The target is a MoaD/ThiS family protein from a Deltaproteobacteria bacterium: MKICVKVKVFSQAIPDQVELELEEGSSIETLHSRLKERLSQEGTTPKLNFLANTGSLIILLNGMSIYSLSGWETIVREGDEVSFLPMVAGG

The starting binder is a nanobody: QVQLQESGGGLVQPGGSLRLSCAASGSISRIYIMGWYRQDPGKGRELVALINIYDGIRYAGSVKGRFTISRDNAKNTVYLEMSSLKPEDTAVYYCNAIILDRGGSVDQFWGQGTQVTVSS

Co-folded model of the target and the binder:
């Protein structure tokens, strides 16, 4: 029923790693929402701002870009690793 | 298992040029981001330049127009061409990378640093 997914957020050159509990069949979109919800409870505003700018994110499932999969609808599974990286565009 | 090795630092006069190199080696599947930070004693590390796997580039405002970042994917190497160097560019320059290893883990790595000194 529940699955555990490792999540890495590379927001300021030092990654933060959390484990996230999700319902079986959850998508990357669901994971992203749950991650933001969790981080808001922990008071980590810079990471929330980073995650909210979805157009500037590279999102990897087990090292593979979700653009090579089903995008935001890509299904995550028990033991998966999801990484959020900056696009580095702009600036 | 992944190592970053910087080279190319040194002493240079104001207005001079240097080229930094950083080679990544070890159990590498893919490099997503490589670039450079710099640090003065007693201060935090400051972004200088980054380049991503899609050739997106970001520079710190203080170096735009003077520094150029590039990479050689065949060598897993990033370069920083520094010109019109100023005394305020004096710092230890650190290579930084976000790398997918062959075991499927994505992690951040740092080099040991290379000193750049612009003496007035």
């Amino acid at each position: 029923m529940k699955i555990c997914v490792k999540v890495k957020v590379f927001s300021q050159a030092i990654p933060d790693q959390v484990e996230l509990e999700l319902e079986e069949g959850s998508s990357i979109e669901t994971l992203h929402s749950r991650l933001k919800e969790r981080l808001s409870q922990e008071g980590t505003t810079p990471k929330l701002n980073f995650l909210a700018n979805t157009g500037s994110l590279i999102i990897l499932l087990n090292g593979m870009s979700i653009y090579s999969l089903s995008g935001w609808e890509t299904i995550v599974r028990e033991g998966d690793e999801v990484s959020f990286l900056p696009m580095v565009a702009g600036g | 298992q992944v190592q970053l090795q910087e080279s190319g630092g040194g002493l240079v006069q104001p207005g001079g040029s240097l080229r930094l190199s950083c080679a990544a080696s070890g159990s590498i599947s893919r490099i997503y981001i490589m670039g450079w930070y710099r640090q003065d004693p007693g201060k935090g590390r400051e972004l200088v330049a980054l380049i991503n796997i899609y050739d997106g580039i970001r520079y710190a405002g203080s170096v735009k127009g003077r520094f150029t970042i590039s990479r050689d994917n065949a060598k897993n190497t990033v370069y920083l061409e520094m010109s019109s160097l100023k005394p305020e560019d004096t710092a230890v320059y650190y290579c930084n990378a976000i790398i997918l290893d062959r075991g499927g883990s994505v992690d951040q790595f740092w080099g040991q640093g290379t000193q750049v000194t612009v003496s007035s």

The site spans a largely hydrophobic patch of target strands (I58, L60, S83, L85, P86), with K8 and E81 at its edge. Around it lie loops carrying F10, A13, P15 and G63, and a C-terminal tail beginning at M87. The nanobody's CDR3 covers the F10 side, CDR1 sits over L85 and P86, and CDR2 meets I58 and the tail.

Numbering is sequential along each chain rather than by an antibody scheme. Every structure and outcome here is a computational prediction, with no binding measurements behind it. Each variant is built on the running best, initially the starting design, and compared with it.

## Variant 1: V106D

In CDR3, V106 rests against target F10, L60 and S83, while its backbone hydrogen-bonds to K8 and E81. With aspartate here, the design is expected to be a far weaker binder and cannot be placed reliably on the target. A negative charge is probably costly among hydrophobic side chains and close to E81.

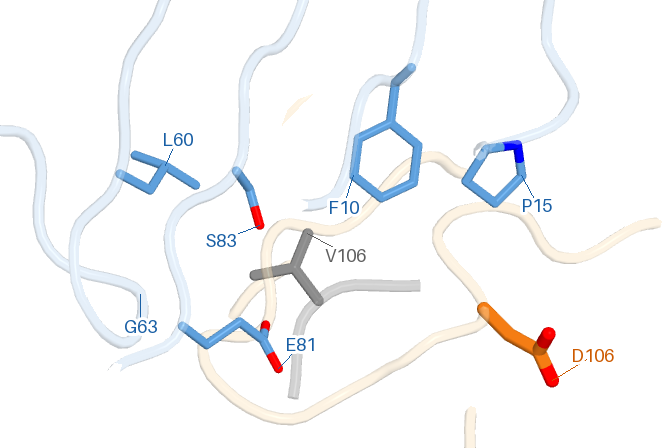
V106D overlaid on the earlier pose, with the old side chain gray, the new one orange, and target residues including F10, L60 and E81 blue. The close-ups each come from a single predicted structure, whose polar contacts are dashed; the text counts only contacts that most of the models share.

## Variant 2: L50A, Y54R and D107H

CDR2's L50 and Y54 touch target V88 and I58 respectively, and CDR3's D107 forms a salt bridge with target K8. Replacing all three yields a variant that underperforms badly in silico, with no dependable binding mode. Lost hydrophobic contact and lost charge pairing could both contribute.

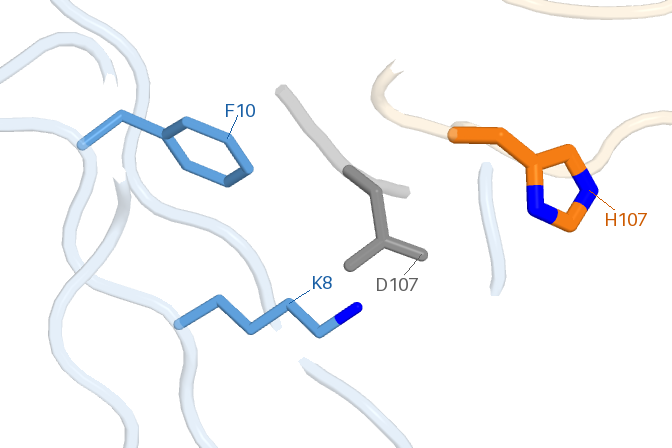
D107H beside target K8 and F10.

## Variant 3: G56I and Q108L

G56 in CDR2 only grazes target V88. Q108 in CDR3 lies against target F10, A13 and P15 and hydrogen-bonds to the A13 backbone. The pair of substitutions outperforms the start in silico, and both carry forward.

I56 reaches target M87 and A89, and binder I33 picks up V88. L108 keeps the glutamine's neighbors but gives up its hydrogen bond. Both sites plausibly suit nonpolar side chains, though neither substitution can be credited alone.

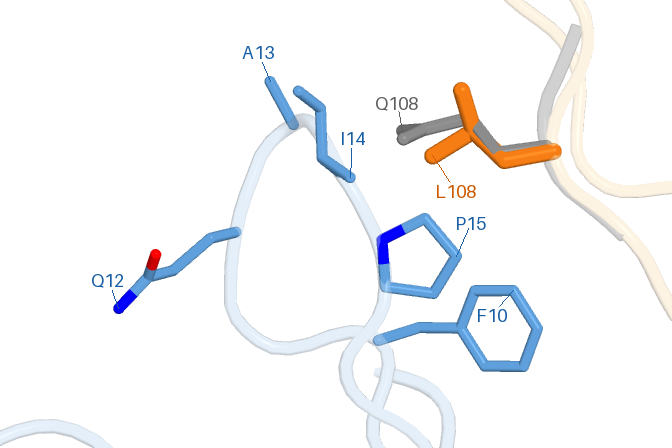
Q108L among target F10, A13 and P15.

## Variant 4: N52A

CDR2's N52 hydrogen-bonds to the backbone of target M87 and leans on V88. Trimming it to alanine gives what is expected to be a much weaker binder, with an uncertain position on the target. The asparagine amide likely helps pin the tail, which a methyl group cannot do.

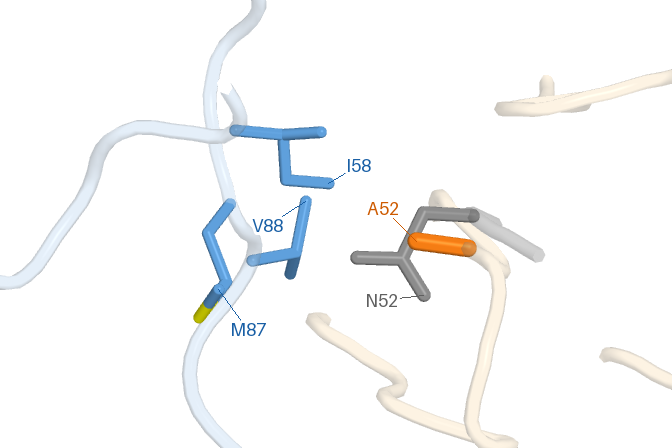
N52A near target I58, M87 and V88.

## Variant 5: V106A

In the running best, V106 contacts target F10 and S83, with backbone hydrogen bonds to K8 and E81. Alanine underperforms in silico. It retains the backbone bonds and the F10 contact but loses S83. Together with the larger setback from aspartate, this suggests that the site needs enough nonpolar bulk to fill it.

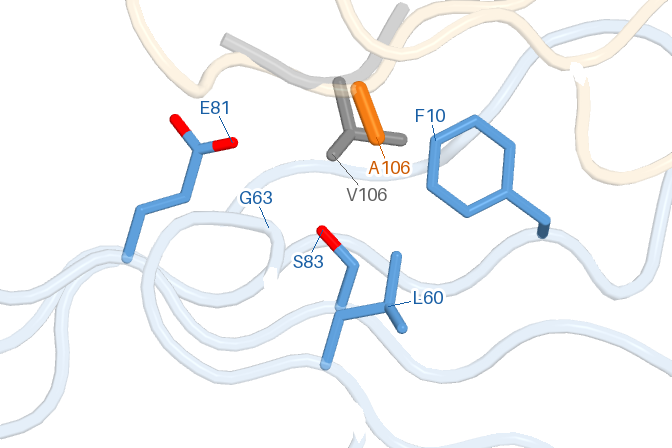
V106A with target F10, L60, E81 and S83.

## Variant 6: Y32L, I56N and D107G

CDR1's Y32 lies across target L60 and L85 and hydrogen-bonds to the G63 backbone. Binder I56 touches target M87 and A89, and D107 pairs with target K8. The combination is expected to bind far more weakly, and no convincing complex emerges. It removes a hydroxyl-bearing ring, a hydrophobic side chain and a charge, any of which might matter.

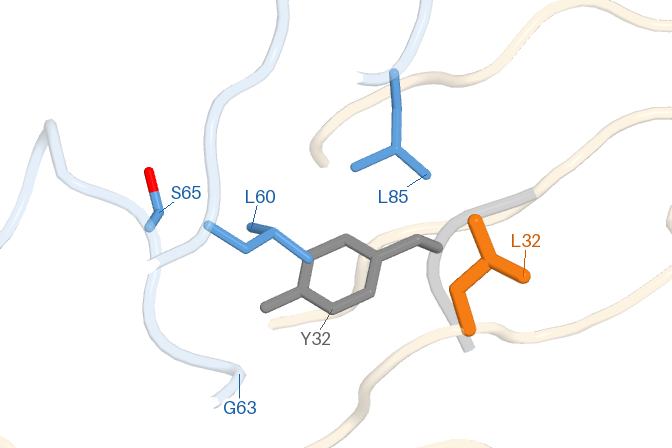
Y32L near target L60, G63 and L85.

## Variant 7: I33A, Y54F and G104K

I33 in CDR1 sits against target P86 and V88, Y54 meets target I58 and M87, and G104 in CDR3 brushes target N62 and E81. In silico, this variant underperforms by a wide margin, leaving its placement unresolved. A gap at position 33 or a disturbed loop at 104 could be responsible, but the three effects are entangled.

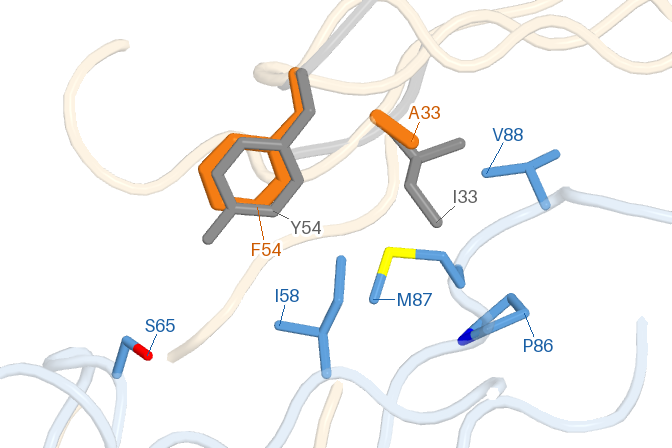
Y54F and I33A overlaid on the earlier pose, with target I58, P86, M87 and V88.

## Variant 8: I98L

CDR3's I98 touches both F10 and L85 on the target. Its isomer leucine is expected to make a far weaker binder, and the prediction offers no trustworthy contacts. Size and hydrophobicity hardly change, so shape is the likely cause: isoleucine branches nearer the backbone, which may fit this spot or support the local strand better.

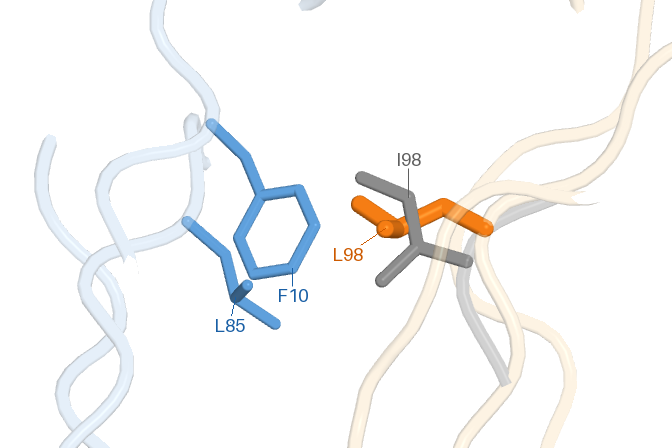
I98L with target F10 and L85.

## Variant 9: R58Y, S105I and V106F

R58 in CDR2 rests on target V88, and S105 in CDR3 hydrogen-bonds to target K8. V106 contacts target F10 and S83 and bonds through its backbone to K8 and E81. The triple substitution underperforms severely in silico, without a reliable docking arrangement. Phenylalanine may overfill the valine's site, although the other changes could share the blame.

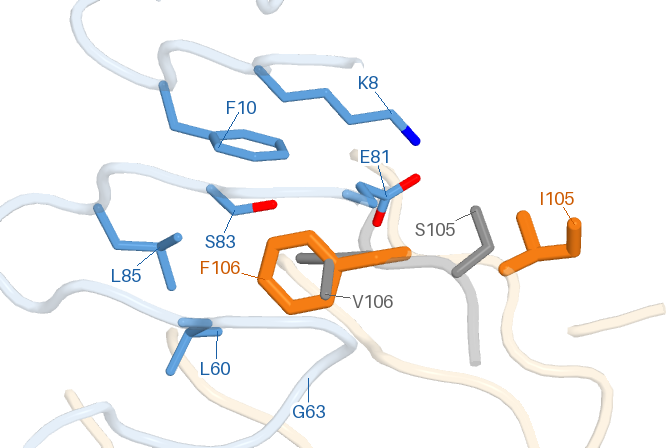
V106F and S105I overlaid on the earlier pose, near target K8, F10, L60 and S83.

## Variant 10: I56L, L100V and D107E

Binder I56 lies along target M87 and A89, CDR3's L100 touches target G63, and D107 pairs with target K8. The result is expected to be a stronger binder and becomes the running best.

L56 keeps M87 but loses A89, V100 still meets G63, and E107 preserves the salt bridge. Binder G104 gains a backbone-to-backbone hydrogen bond with G63, while Y32 loses its bond to G63 and picks up target I58. A smaller residue at 100 may let CDR3 settle closer, though this variant does not isolate that effect.

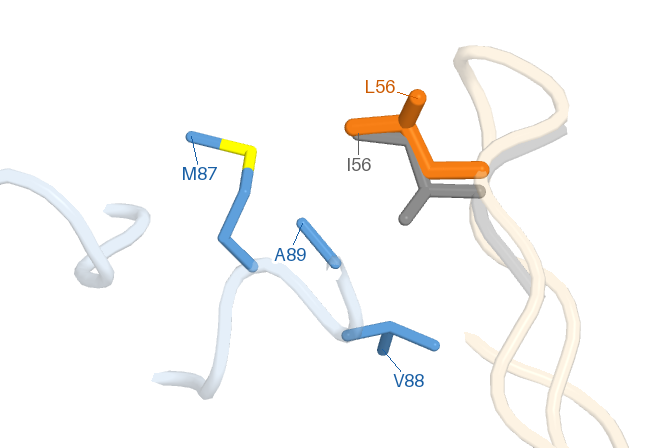
I56L alongside target M87, V88 and A89.

## Variant 11: V100A

Binder V100 sits against target G63. Shortened to alanine, it gives a design that outperforms the running best in silico and takes its place. A100 still touches G63, and binder Y32 recovers its hydrogen bond to that glycine's backbone while releasing target I58. A methyl group seems sufficient here, and probably leaves its neighbors more room to bond.

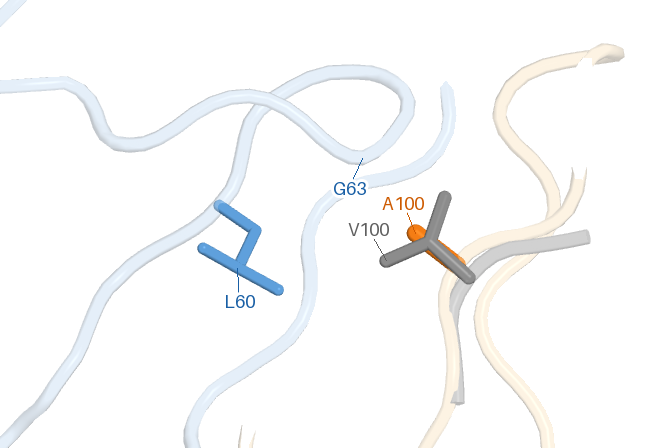
V100A next to target L60 and G63.

## Variant 12: R58F, Y59T and G104W

Binder R58 now hydrogen-bonds to the backbone of target A89, neighboring Y59 skims target G91, and G104 makes its backbone bond with target G63. Changing all three is expected to weaken binding greatly.

F58 only brushes V88 and A89, and T59 has no lasting contact. W104 touches G63 without the hydrogen bond, and binder A100 loses G63. Losing bonds to the target backbone in two separate regions is a plausible explanation.

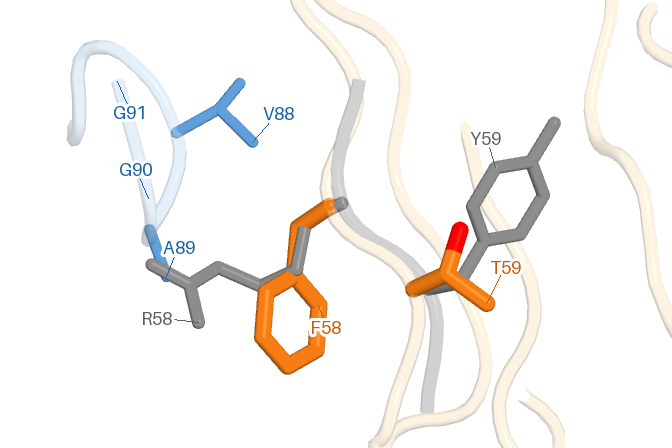
R58F and Y59T by target V88, A89, G90 and G91.

## Variant 13: N52T and I98P

Binder N52 holds the target's M87 backbone and touches V88, while I98 spans target F10 and L85. This pair of substitutions underperforms heavily in silico.

T52 contacts target I58 and M87 but lacks the hydrogen bond, and P98 still meets F10 and L85. Binder Y32 trades target G63 and L85 for I58 and S65, and I33 loses V88. The disturbance apparently spreads to CDR1, whether from the missing amide, proline's constrained backbone or both.

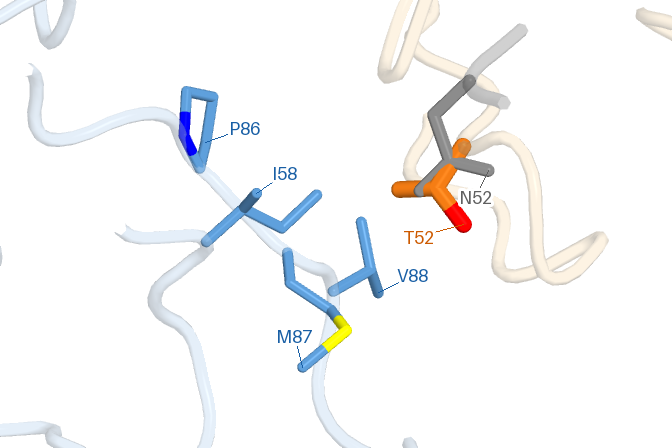
N52T with target I58, P86, M87 and V88.

## Variant 14: Y54F

Binder Y54 lies against target I58 and M87. Without its hydroxyl, the design performs about the same in silico, and the running best keeps tyrosine. F54 has the same partners, so the ring appears to do the work. That points toward I33A or G104K as the trouble in variant 7.

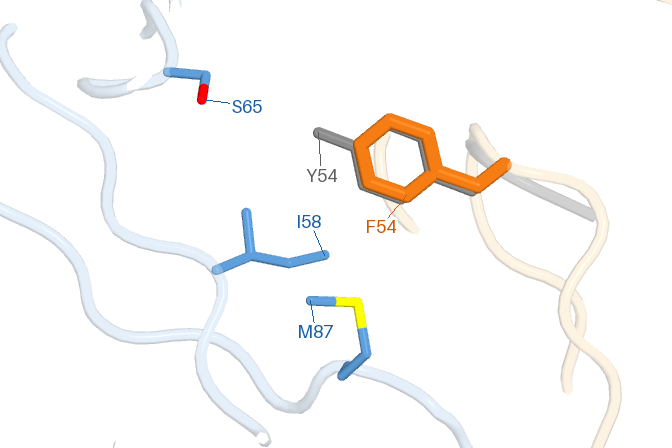
Y54F near target I58, S65 and M87.

## Variant 15: N52V, I57F and G104Y

Binder N52 and G104 hydrogen-bond to the backbones of target M87 and G63 respectively, and CDR2's I57 has only glancing contact with target V88 and G90. A far weaker binder is expected from these substitutions, with no well-defined complex. The outcome fits the other losses involving positions 52 and 104, but cannot be assigned to one change.

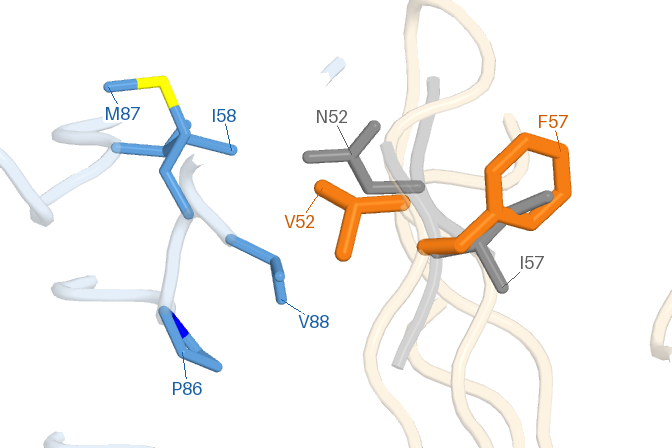
N52V and I57F with target I58, P86, M87 and V88.

## Variant 16: L56I

Binder L56 rests on target M87. Returning to isoleucine leaves expected binding essentially unchanged, so leucine stays. I56 touches V88 and A89 as well as M87, yet the wider contact brings no evident benefit. Either hydrophobic isomer seems adequate.

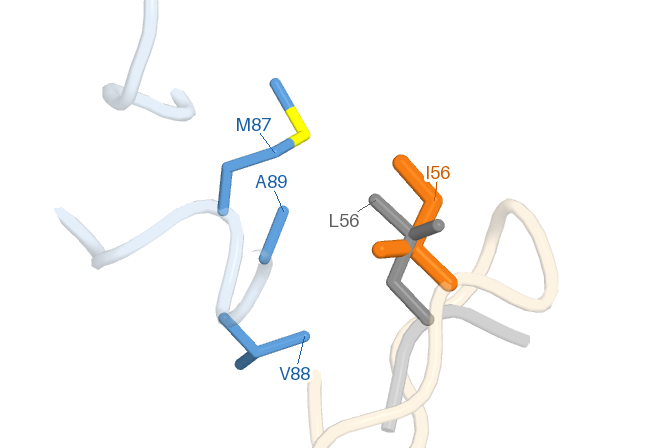
L56I beside target M87, V88 and A89.

## Variant 17: E107D

Binder E107 forms the salt bridge with target K8. Aspartate comes out roughly level in silico, and glutamate is retained. The bridge survives, probably because the flexible lysine accommodates either length. With variant 16, this leaves L100V as the likeliest source of the gain in variant 10.

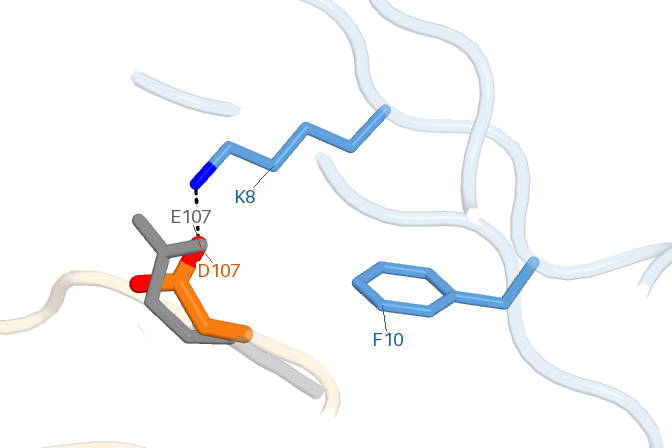
E107D with target K8 and F10.

## The final design and what the target wants

The overall best is variant 11, which carries G56L, L100A, D107E and Q108L and is expected to be a far stronger binder than the start: QVQLQESGGGLVQPGGSLRLSCAASGSISRIYIMGWYRQDPGKGRELVALINIYDLIRYAGSVKGRFTISRDNAKNTVYLEMSSLKPEDTAVYYCNAIIADRGGSVELFWGQGTQVTVSS

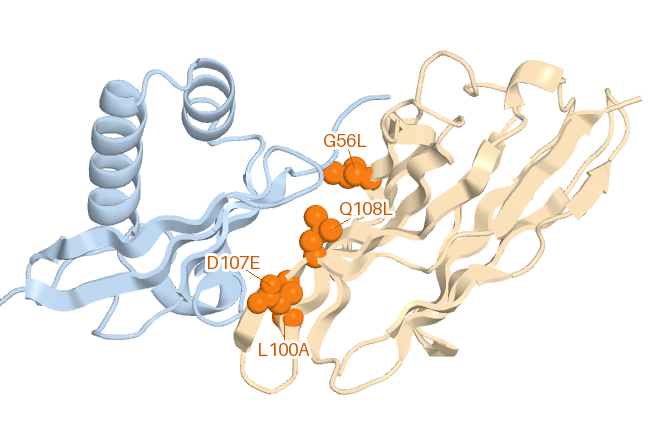
The final complex, with the target pale blue, the binder pale orange and side chains that differ from the start as orange spheres.

Around target F10, the predictions favor closely fitted aliphatic side chains: isoleucine at binder position 98, valine at 106 and, on evidence shared with position 56, leucine at 108. Either acidic residue at 107 can pair with target K8. Near target G63, they favor small residues, with binder A100 and G104 close to the loop and Y32 bonding to its backbone while covering L60 and L85.

Along the target's tail, the favored binder keeps N52 for its hydrogen bond to M87, an aromatic ring at 54, and leucine or isoleucine at 56. Binder I33 and R58 also hold the tail, though they, like Y32 and G104, are changed only in combination. Framework K64 and W110 reach target G91 and A13 and remain untested.

The predictions argue most directly against making V106 acidic or smaller, moving the branch of I98, and removing the amide of N52. Bulky residues at 104 also look risky, since every variant carrying one underperforms sharply in silico.